# Mutating an antibody against a bacterial copper chaperone

The starting design is an antibody Fv that sits against the helices and neighboring loops of a Burkholderiales copper chaperone. Every structure and binding outcome here is computed, not measured.

Target: MNTEHTFQVPDLSCGHCVASVTKALAPLGAQVQADPTTKQVRVSAPESVGRDRLVQALQAAGYPPAEG

Starting design: VH: QVQLPESGPRLVKPSETLSLTCSVSGESIRNDNRAWTWIRQHPGKGLEWIGNIFSLGNTFYSPSLKTRLTISIDTSKNQFYLRLNSATAADTAVYYCARILYNFDGGKNPIFYMDVWGQGTTVTVSS VL: DIVMTQSPLSLPVTPGEPASISCRSSQSLLNPLGLNLLDWYLQKPGQSPQLLIYLASNRFSGVPDRFSGSGSGTYFTLKISRVEAEDVGVYYCMQDKVPPDTFGQGTKVEIK

Folding the sequences together gives this model.
Amino acid sequence: MNTEHTFQVPDLSCGHCVASVTKALAPLGAQVQADPTTKQVRVSAPESVGRDRLVQALQAAGYPPAEG
Amino acid sequence: QVQLPESGPRLVKPSETLSLTCSVSGESIRNDNRAWTWIRQHPGKGLEWIGNIFSLGNTFYSPSLKTRLTISIDTSKNQFYLRLNSATAADTAVYYCARILYNFDGGKNPIFYMDVWGQGTTVTVSS
Amino acid sequence: DIVMTQSPLSLPVTPGEPASISCRSSQSLLNPLGLNLLDWYLQKPGQSPQLLIYLASNRFSGVPDRFSGSGSGTYFTLKISRVEAEDVGVYYCMQDKVPPDTFGQGTKVEIK
Repeated sequence: MNTEHTFQVPDLSCGHCVASVTKALAPLGAQVQADPTTKQVRVSAPESVGRDRLVQALQAAGYPPAEG
Repeated sequence: QVQLPESGPRLVKPSETLSLTCSVSGESIRNDNRAWTWIRQHPGKGLEWIGNIFSLGNTFYSPSLKTRLTISIDTSKNQFYLRLNSATAADTAVYYCARILYNFDGGKNPIFYMDVWGQGTTVTVSS
Repeated sequence: DIVMTQSPLSLPVTPGEPASISCRSSQSLLNPLGLNLLDWYLQKPGQSPQLLIYLASNRFSGVPDRFSGSGSGTYFTLKISRVEAEDVGVYYCMQDKVPPDTFGQGTKVEIK
């Protein structure tokens, strides 16, 4: 079962960034839809993957999500 | 000692499917922080990345091959596979499997590198 | 695709002398954290590739300290301070910033 998460990622600036973000989240089994225009990243991940782990992966890849 | 022997047919006829197996020994293919990769090397040429698979099934494919390419994983057999449809002579190469070590721990920068490689298997696509 | 260009493509060396290989990328390999996503591999004759340097400058475990990597952005250098006979083979740089992963053409190091 998957849970949906939405992030604002200010450093998401181009299509290459979308590919890098998608690769960073792949180890978690995540499906990613990212829009470099709006800076929005939508993530569908297994429910066993908490939001904190997704944030950790984005931070480690250099794409920290903004605090809401 | 992690080892990654490649196996499969050495001769493939044109238009047929090129199929290879990488058997992972010395660790579980389910281990976190790993990805499993295929690389090839054409005769007298350099290295070309084919694609990766993560233990949870996410795949990344070379754009030039993606329409013909499937990489899959069977955790119960501790193996991952390469399938390349519609083979041509241009697919003649030495094929390597490799482990990518991948680490997100502690919020530190990801480390992606191919630290363990198989010995390589030569596949010839010819009539 | 990021194009990786190595120079020279052939490097005959005398044992005990230094060697230097350059690698240029068509785009910056710096990620947003300021890390250079470039690795160096060596393929010795008859063997599969082996990792030497990751993140431009970090030696992989077991790699002799005569190997060093440097550079940033679009230009990178691998240096061997004193070449030994066991160092012959083809050296490849590789970027892992933007899929697809891409390699340089290789630099063949051989004893003259």

H: and L: mark the antibody's heavy and light chains, each numbered sequentially; unprefixed residues are the target's. CDR-H2 and CDR-H3 meet the stretch from Thr22 to Ala30, CDR-L3 lies along His16 to Lys23, and CDR-L1 rests on Gly62 and Tyr63. Each mutant is built from, and compared with, the incumbent: the best design so far.

## H:Phe54→Ala and H:Tyr102→Trp

Both original rings touch Pro27, and H:Phe54 also covers Ala26. Would these mutations help or hurt predicted binding?

Result: Hurt, badly. No reliable pose emerges. Removing one ring may leave a gap, while enlarging the other may crowd Pro27.

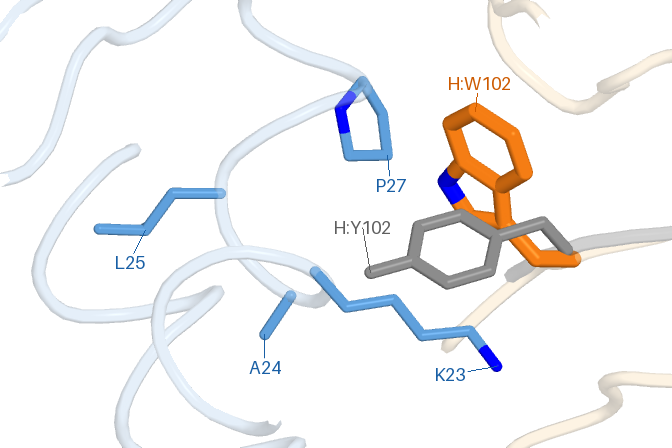
H:Tyr102→Trp overlaid on the incumbent's pose, with the old side chain gray, the new orange, and target residues Lys23 to Leu25 and Pro27 blue. Throughout, dashed lines are the polar contacts of just the one model drawn; only those that persist from model to model count as bonds in the text.

## L:Pro32→Asp

This proline rests against Gly62 and Tyr63. Does aspartate make the antibody less effective at binding?

Result: Yes, far less, the prediction says. Its placement is uncertain, but aspartate plausibly loosens the loop and brings charge to an uncharged contact.

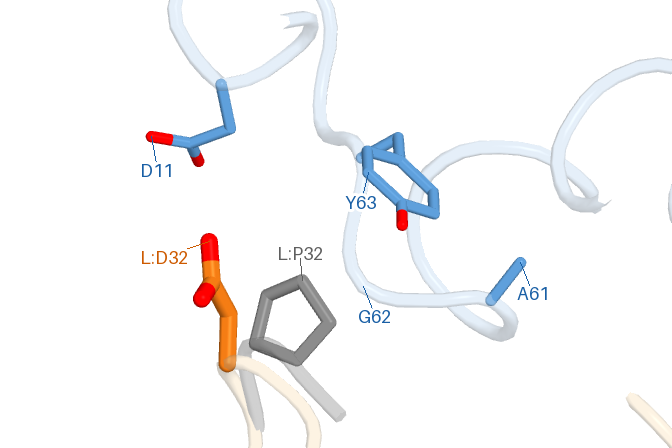
L:Pro32→Asp overlaid on the incumbent's pose near Asp11, Gly62 and Tyr63.

## H:Asn109→Asp and L:Leu33→Ile

H:Asn109 in CDR-H3 grazes Ala60; L:Leu33 in CDR-L1 sits on Gly62. Should we expect this mutant to keep, gain or lose binding?

Result: Likely to lose it. The pose is unresolved, and either the added charge or the shifted branching could be responsible.

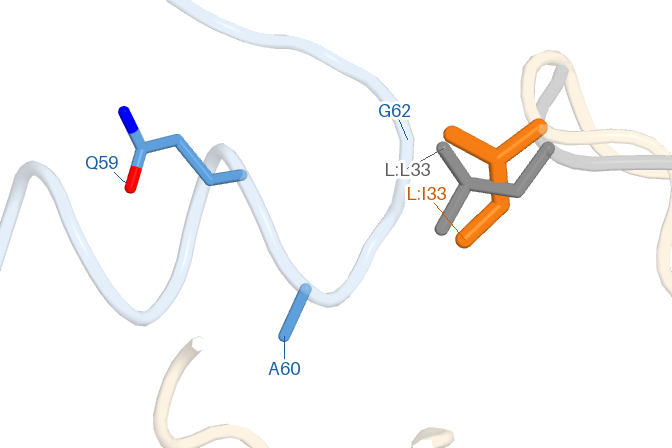
L:Leu33→Ile beside Gln59, Ala60 and Gly62.

## L:Leu33→Phe

What is the expected outcome when that leucine on Gly62 becomes aromatic?

Result: Binding is likely much impaired. There is no dependable pose; a rigid ring may fit poorly against the target's backbone.

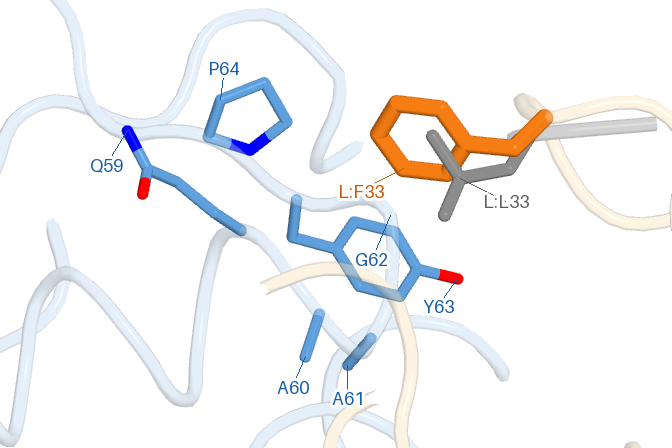
L:Leu33→Phe overlaid on the incumbent's pose beside Gln59 to Pro64.

## H:Gly106→Lys and L:Pro99→Leu

H:Gly106 in CDR-H3 brushes Gln56, and L:Pro99 in CDR-L3 meets Ala19. Is this mutant a worse binder than the incumbent?

Result: Yes, it is predicted to bind far worse. No clear pose forms. Glycine and proline both shape backbones, so either replacement could distort its loop.

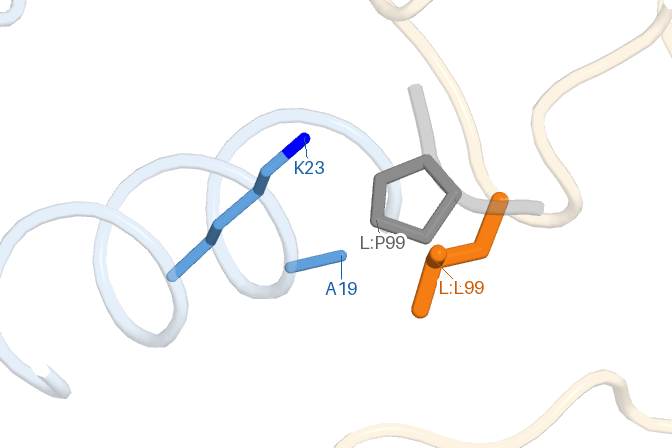
L:Pro99→Leu overlaid on the incumbent's pose near Ala19 and Lys23.

## L:Leu33→Asn

Would trading the leucine on Gly62 for a polar amide help or hurt?

Result: Neither, really; predicted binding is similar, and the incumbent stays. Asparagine hydrogen-bonds to the Ala60 backbone, perhaps offsetting the lost packing.

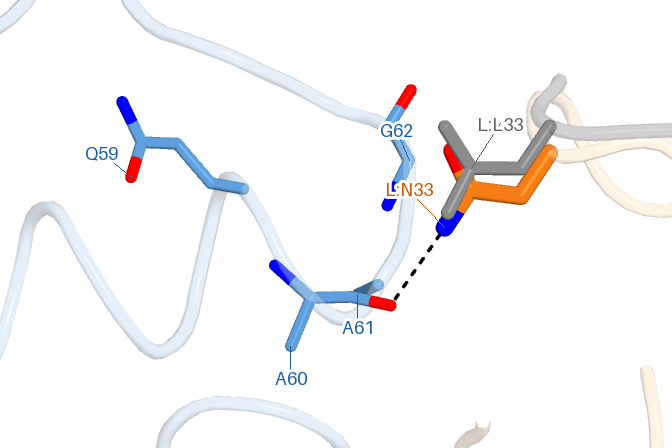
L:Leu33→Asn beside Gln59 to Gly62.

## H:Phe112→Tyr

This CDR-H3 ring lies against Lys23. Does adding a hydroxyl make binding less effective?

Result: No, more effective in the prediction, and this mutant becomes the incumbent. Tyrosine keeps the Lys23 contact. Its hydroxyl may suit the polar surroundings, though no new hydrogen bond to the target appears.

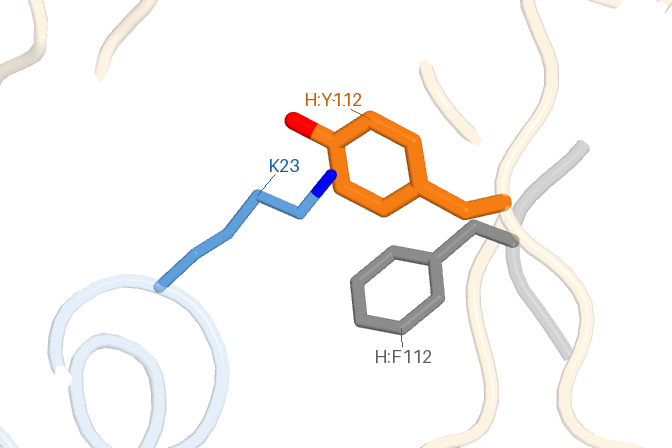
H:Phe112→Tyr beside Lys23.

## H:Leu56→Met

This CDR-H2 leucine nestles against Leu28 and Gly29. Is methionine expected to keep, gain or lose binding?

Result: Likely to lose a great deal. The pose becomes uncertain; a flexible, unbranched chain may not reproduce leucine's compact fit.

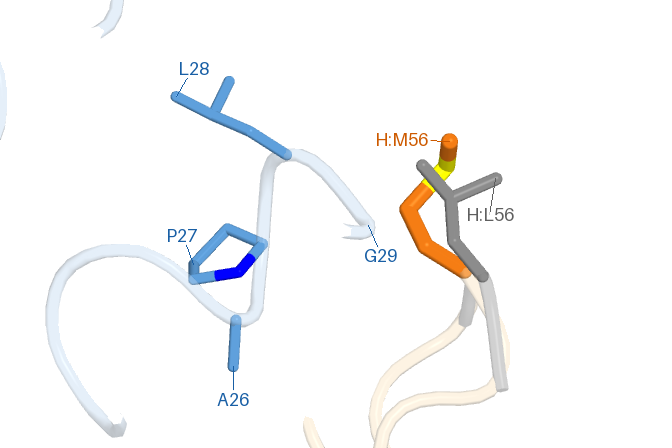
H:Leu56→Met overlaid on the incumbent's pose beside Ala26 to Gly29.

## H:Asn58→His and H:Pro110→Ala

H:Asn58 in CDR-H2 touches Ala26 and Gly29 and hydrogen-bonds to the Ala30 backbone. H:Pro110 in CDR-H3 now only skims Ala60. How should this mutant compare with the incumbent?

Result: Predicted binding is severely impaired. No trustworthy pose remains. Histidine may break that hydrogen bond, though the proline's loss could also matter.

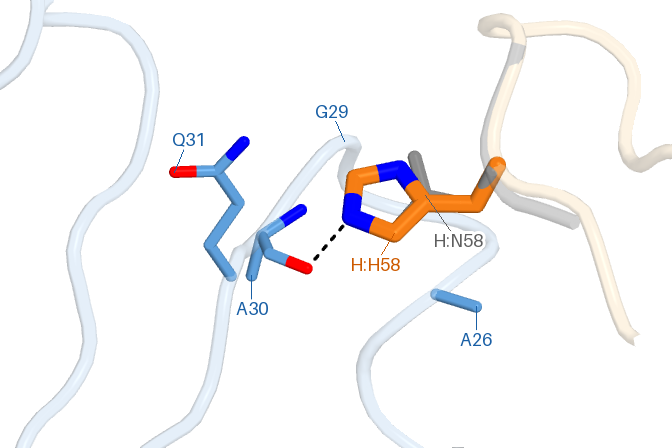
H:Asn58→His near Ala26, Gly29 and Ala30.

## H:Tyr102→Arg and L:Val98→Ala

H:Tyr102 in CDR-H3 contacts Pro27, while L:Val98 in CDR-L3 contacts His16. Do these replacements make a worse binder?

Result: Yes, computed binding is far worse. The complex is poorly defined, and either mutation could sacrifice useful nonpolar packing.

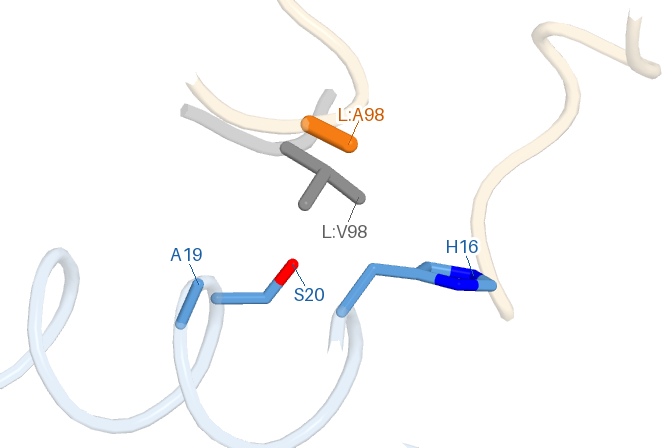
L:Val98→Ala near His16, Ala19 and Ser20.

## H:Phe54→Leu and L:Asp96→Phe

H:Phe54 in CDR-H2 covers Ala26 and Pro27; L:Asp96 in CDR-L3 makes a backbone hydrogen bond to Lys23. Would these mutations help or hurt?

Result: Hurt, with a large predicted loss and no settled pose. Leucine lacks the flat aromatic face, and the new phenylalanine may disturb CDR-L3.

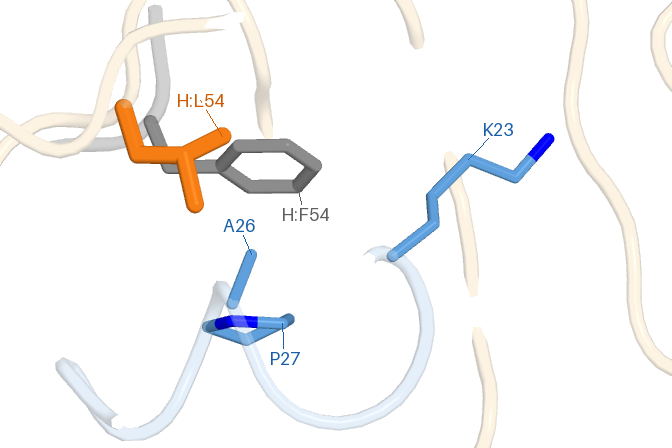
H:Phe54→Leu overlaid on the incumbent's pose near Lys23, Ala26 and Pro27.

## H:Pro110→Met and L:Lys97→Leu

H:Pro110 skims Ala60, and L:Lys97 in CDR-L3 makes a backbone hydrogen bond to Ser20. Does replacing both make binding less effective?

Result: No, it is predicted to be far more effective, and both mutations carry forward. Methionine makes no consistent target contact, and leucine just brushes Ser20 and Lys23, so contacts don't explain the gain. Removing positive charge near Lys23 might help, but neither mutation is tested alone.

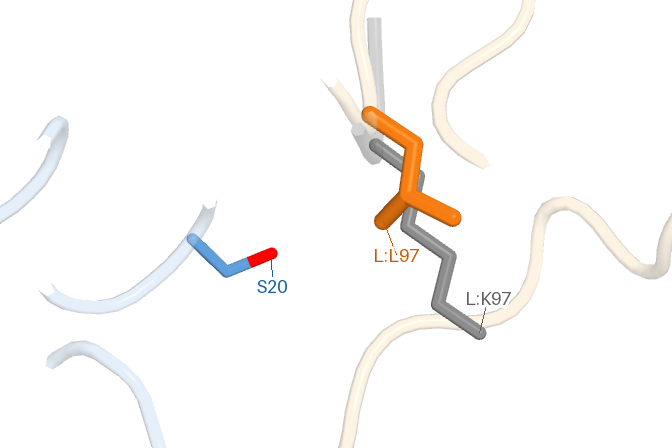
L:Lys97→Leu beside Ser20.

## H:Phe54→Ile

Here only the ring over Ala26 and Pro27 changes. Should we expect binding to hold, rise or fall?

Result: Likely to fall sharply. No convincing pose emerges, suggesting that hydrophobicity alone cannot replace an aromatic face against proline.

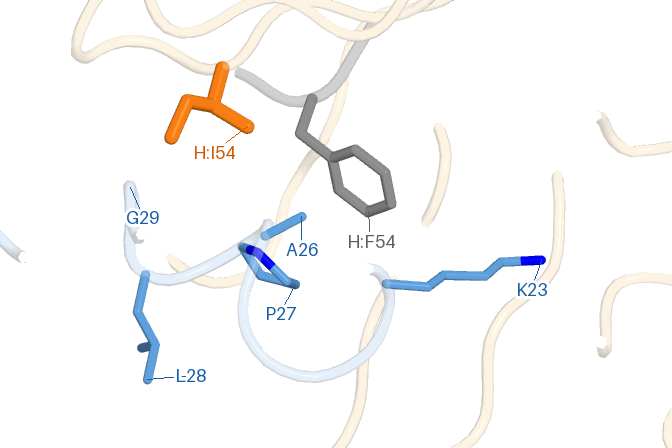
H:Phe54→Ile near Lys23 and Ala26 to Gly29.

## H:Phe54→Leu and H:Asp105→Met

H:Phe54 lies over Ala26 and Pro27, while H:Asp105 in CDR-H3 grazes Ala60. What is the expected outcome against the incumbent?

Result: Binding is likely greatly impaired. The pose is again uncertain. Losing the ring is a plausible cause, although methionine may contribute.

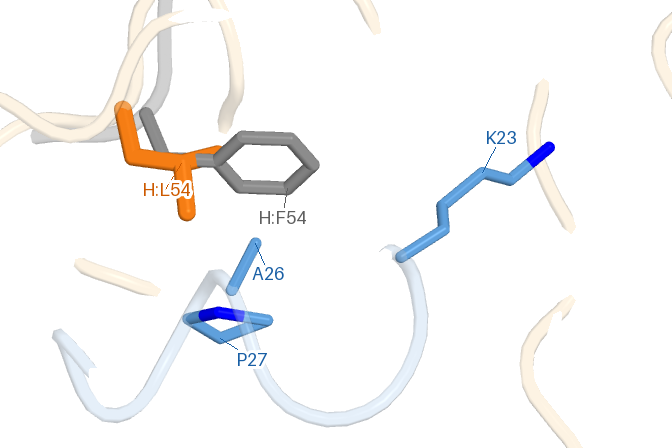
H:Phe54→Leu overlaid on the incumbent's pose beside Lys23, Ala26 and Pro27.

## H:Asp32→Glu and H:Ser55→Gln

Neither H:Asp32 in CDR-H1 nor H:Ser55 in CDR-H2 consistently touches the target. Is the binder worse with longer side chains here?

Result: No, it is predicted to bind better and becomes the incumbent. Neither new residue makes lasting target contact, leaving the gain unexplained.

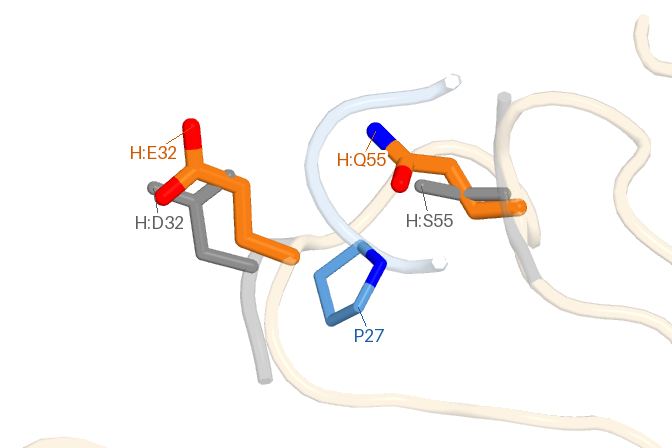
H:Ser55→Gln and H:Asp32→Glu shown with Pro27.

## L:Leu33→Asn, revisited

In this incumbent, the leucine only lightly touches Ala60 and Gly62. Would asparagine help or hurt?

Result: Hurt; predicted binding drops steeply. Asparagine hydrogen-bonds to the Gln59 and Ala60 backbones, while H:Phe104 in CDR-H3 loses Lys23 and Ala24 and picks up Ala57. That rearrangement may explain why a previously neutral mutation is now costly.

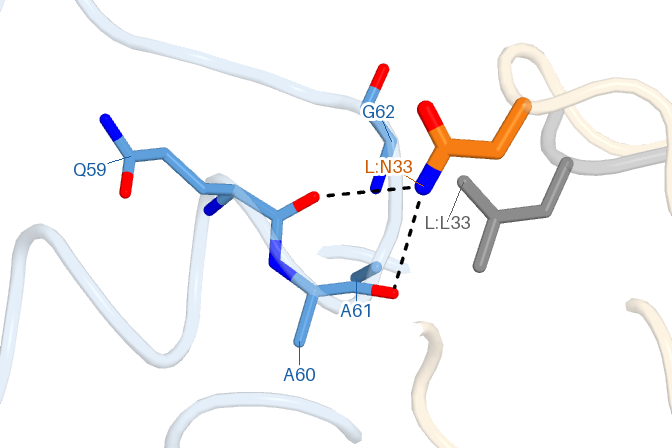
L:Leu33→Asn near Gln59 to Gly62.

## L:Leu29→Val and L:Leu33→Asn

L:Leu29 in CDR-L1 has no persistent target contact, while L:Leu33 brushes Ala60 and Gly62. Does this pair make binding less effective?

Result: Yes, less effective as modelled. The asparagine's hydrogen bonds and the H:Phe104 shift recur. Valine makes no regular target contact, but H:Met110 now meets Ala24 and L:Pro99 meets Lys23, perhaps softening the loss.

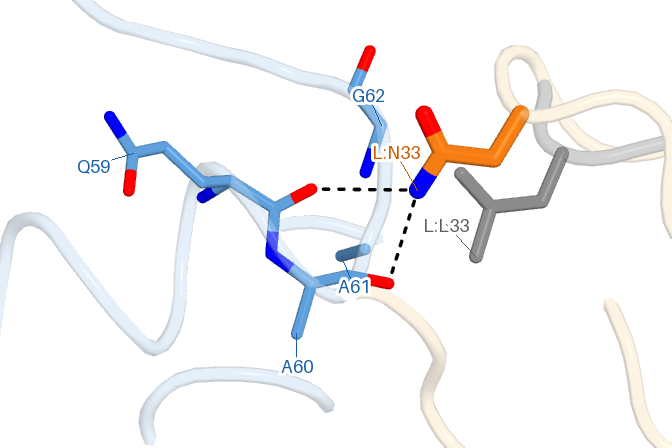
L:Leu33→Asn in the double mutant, beside Gln59 to Gly62.

## The final design

The best design carries H:Phe112→Tyr, H:Pro110→Met, L:Lys97→Leu, H:Asp32→Glu and H:Ser55→Gln. It is predicted to bind far better than the start, with a confidently modelled interface.

Final design: VH: QVQLPESGPRLVKPSETLSLTCSVSGESIRNENRAWTWIRQHPGKGLEWIGNIFQLGNTFYSPSLKTRLTISIDTSKNQFYLRLNSATAADTAVYYCARILYNFDGGKNMIYYMDVWGQGTTVTVSS VL: DIVMTQSPLSLPVTPGEPASISCRSSQSLLNPLGLNLLDWYLQKPGQSPQLLIYLASNRFSGVPDRFSGSGSGTYFTLKISRVEAEDVGVYYCMQDLVPPDTFGQGTKVEIK

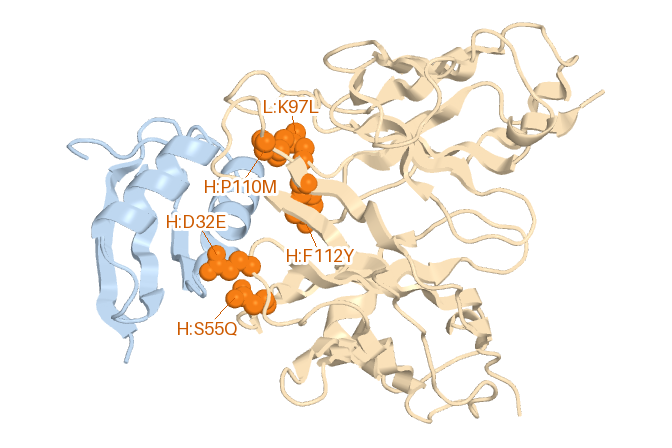
The final complex, with the target pale blue, the antibody pale orange and mutated side chains as orange spheres.

## What this target wants

The predictions favor aromatic rings along the helix from Thr22 to Pro27. The clearest cases are H:Phe54 over Ala26 and Pro27, and tyrosine at H:112 against Lys23. H:Phe60, H:Tyr102 and H:Phe104 complete the cover, though none is mutated alone.

Around that core, they favor keeping branched H:Leu56 on Leu28 and Gly29, and rigid L:Pro32 on Gly62 and Tyr63. Paired mutations give weaker support to the H:Asn58 amide at Ala30 and nonpolar L:Val98 at His16. Gains can also come from positions with little target contact, as with H:Met110 plus L:Leu97, and H:Glu32 plus H:Gln55.

They disfavor aliphatic replacements at H:54, methionine at H:56, aspartate at L:32 and phenylalanine at L:33. Leucine remains the safest choice at L:33, where extra hydrogen bonds can come with lost packing elsewhere.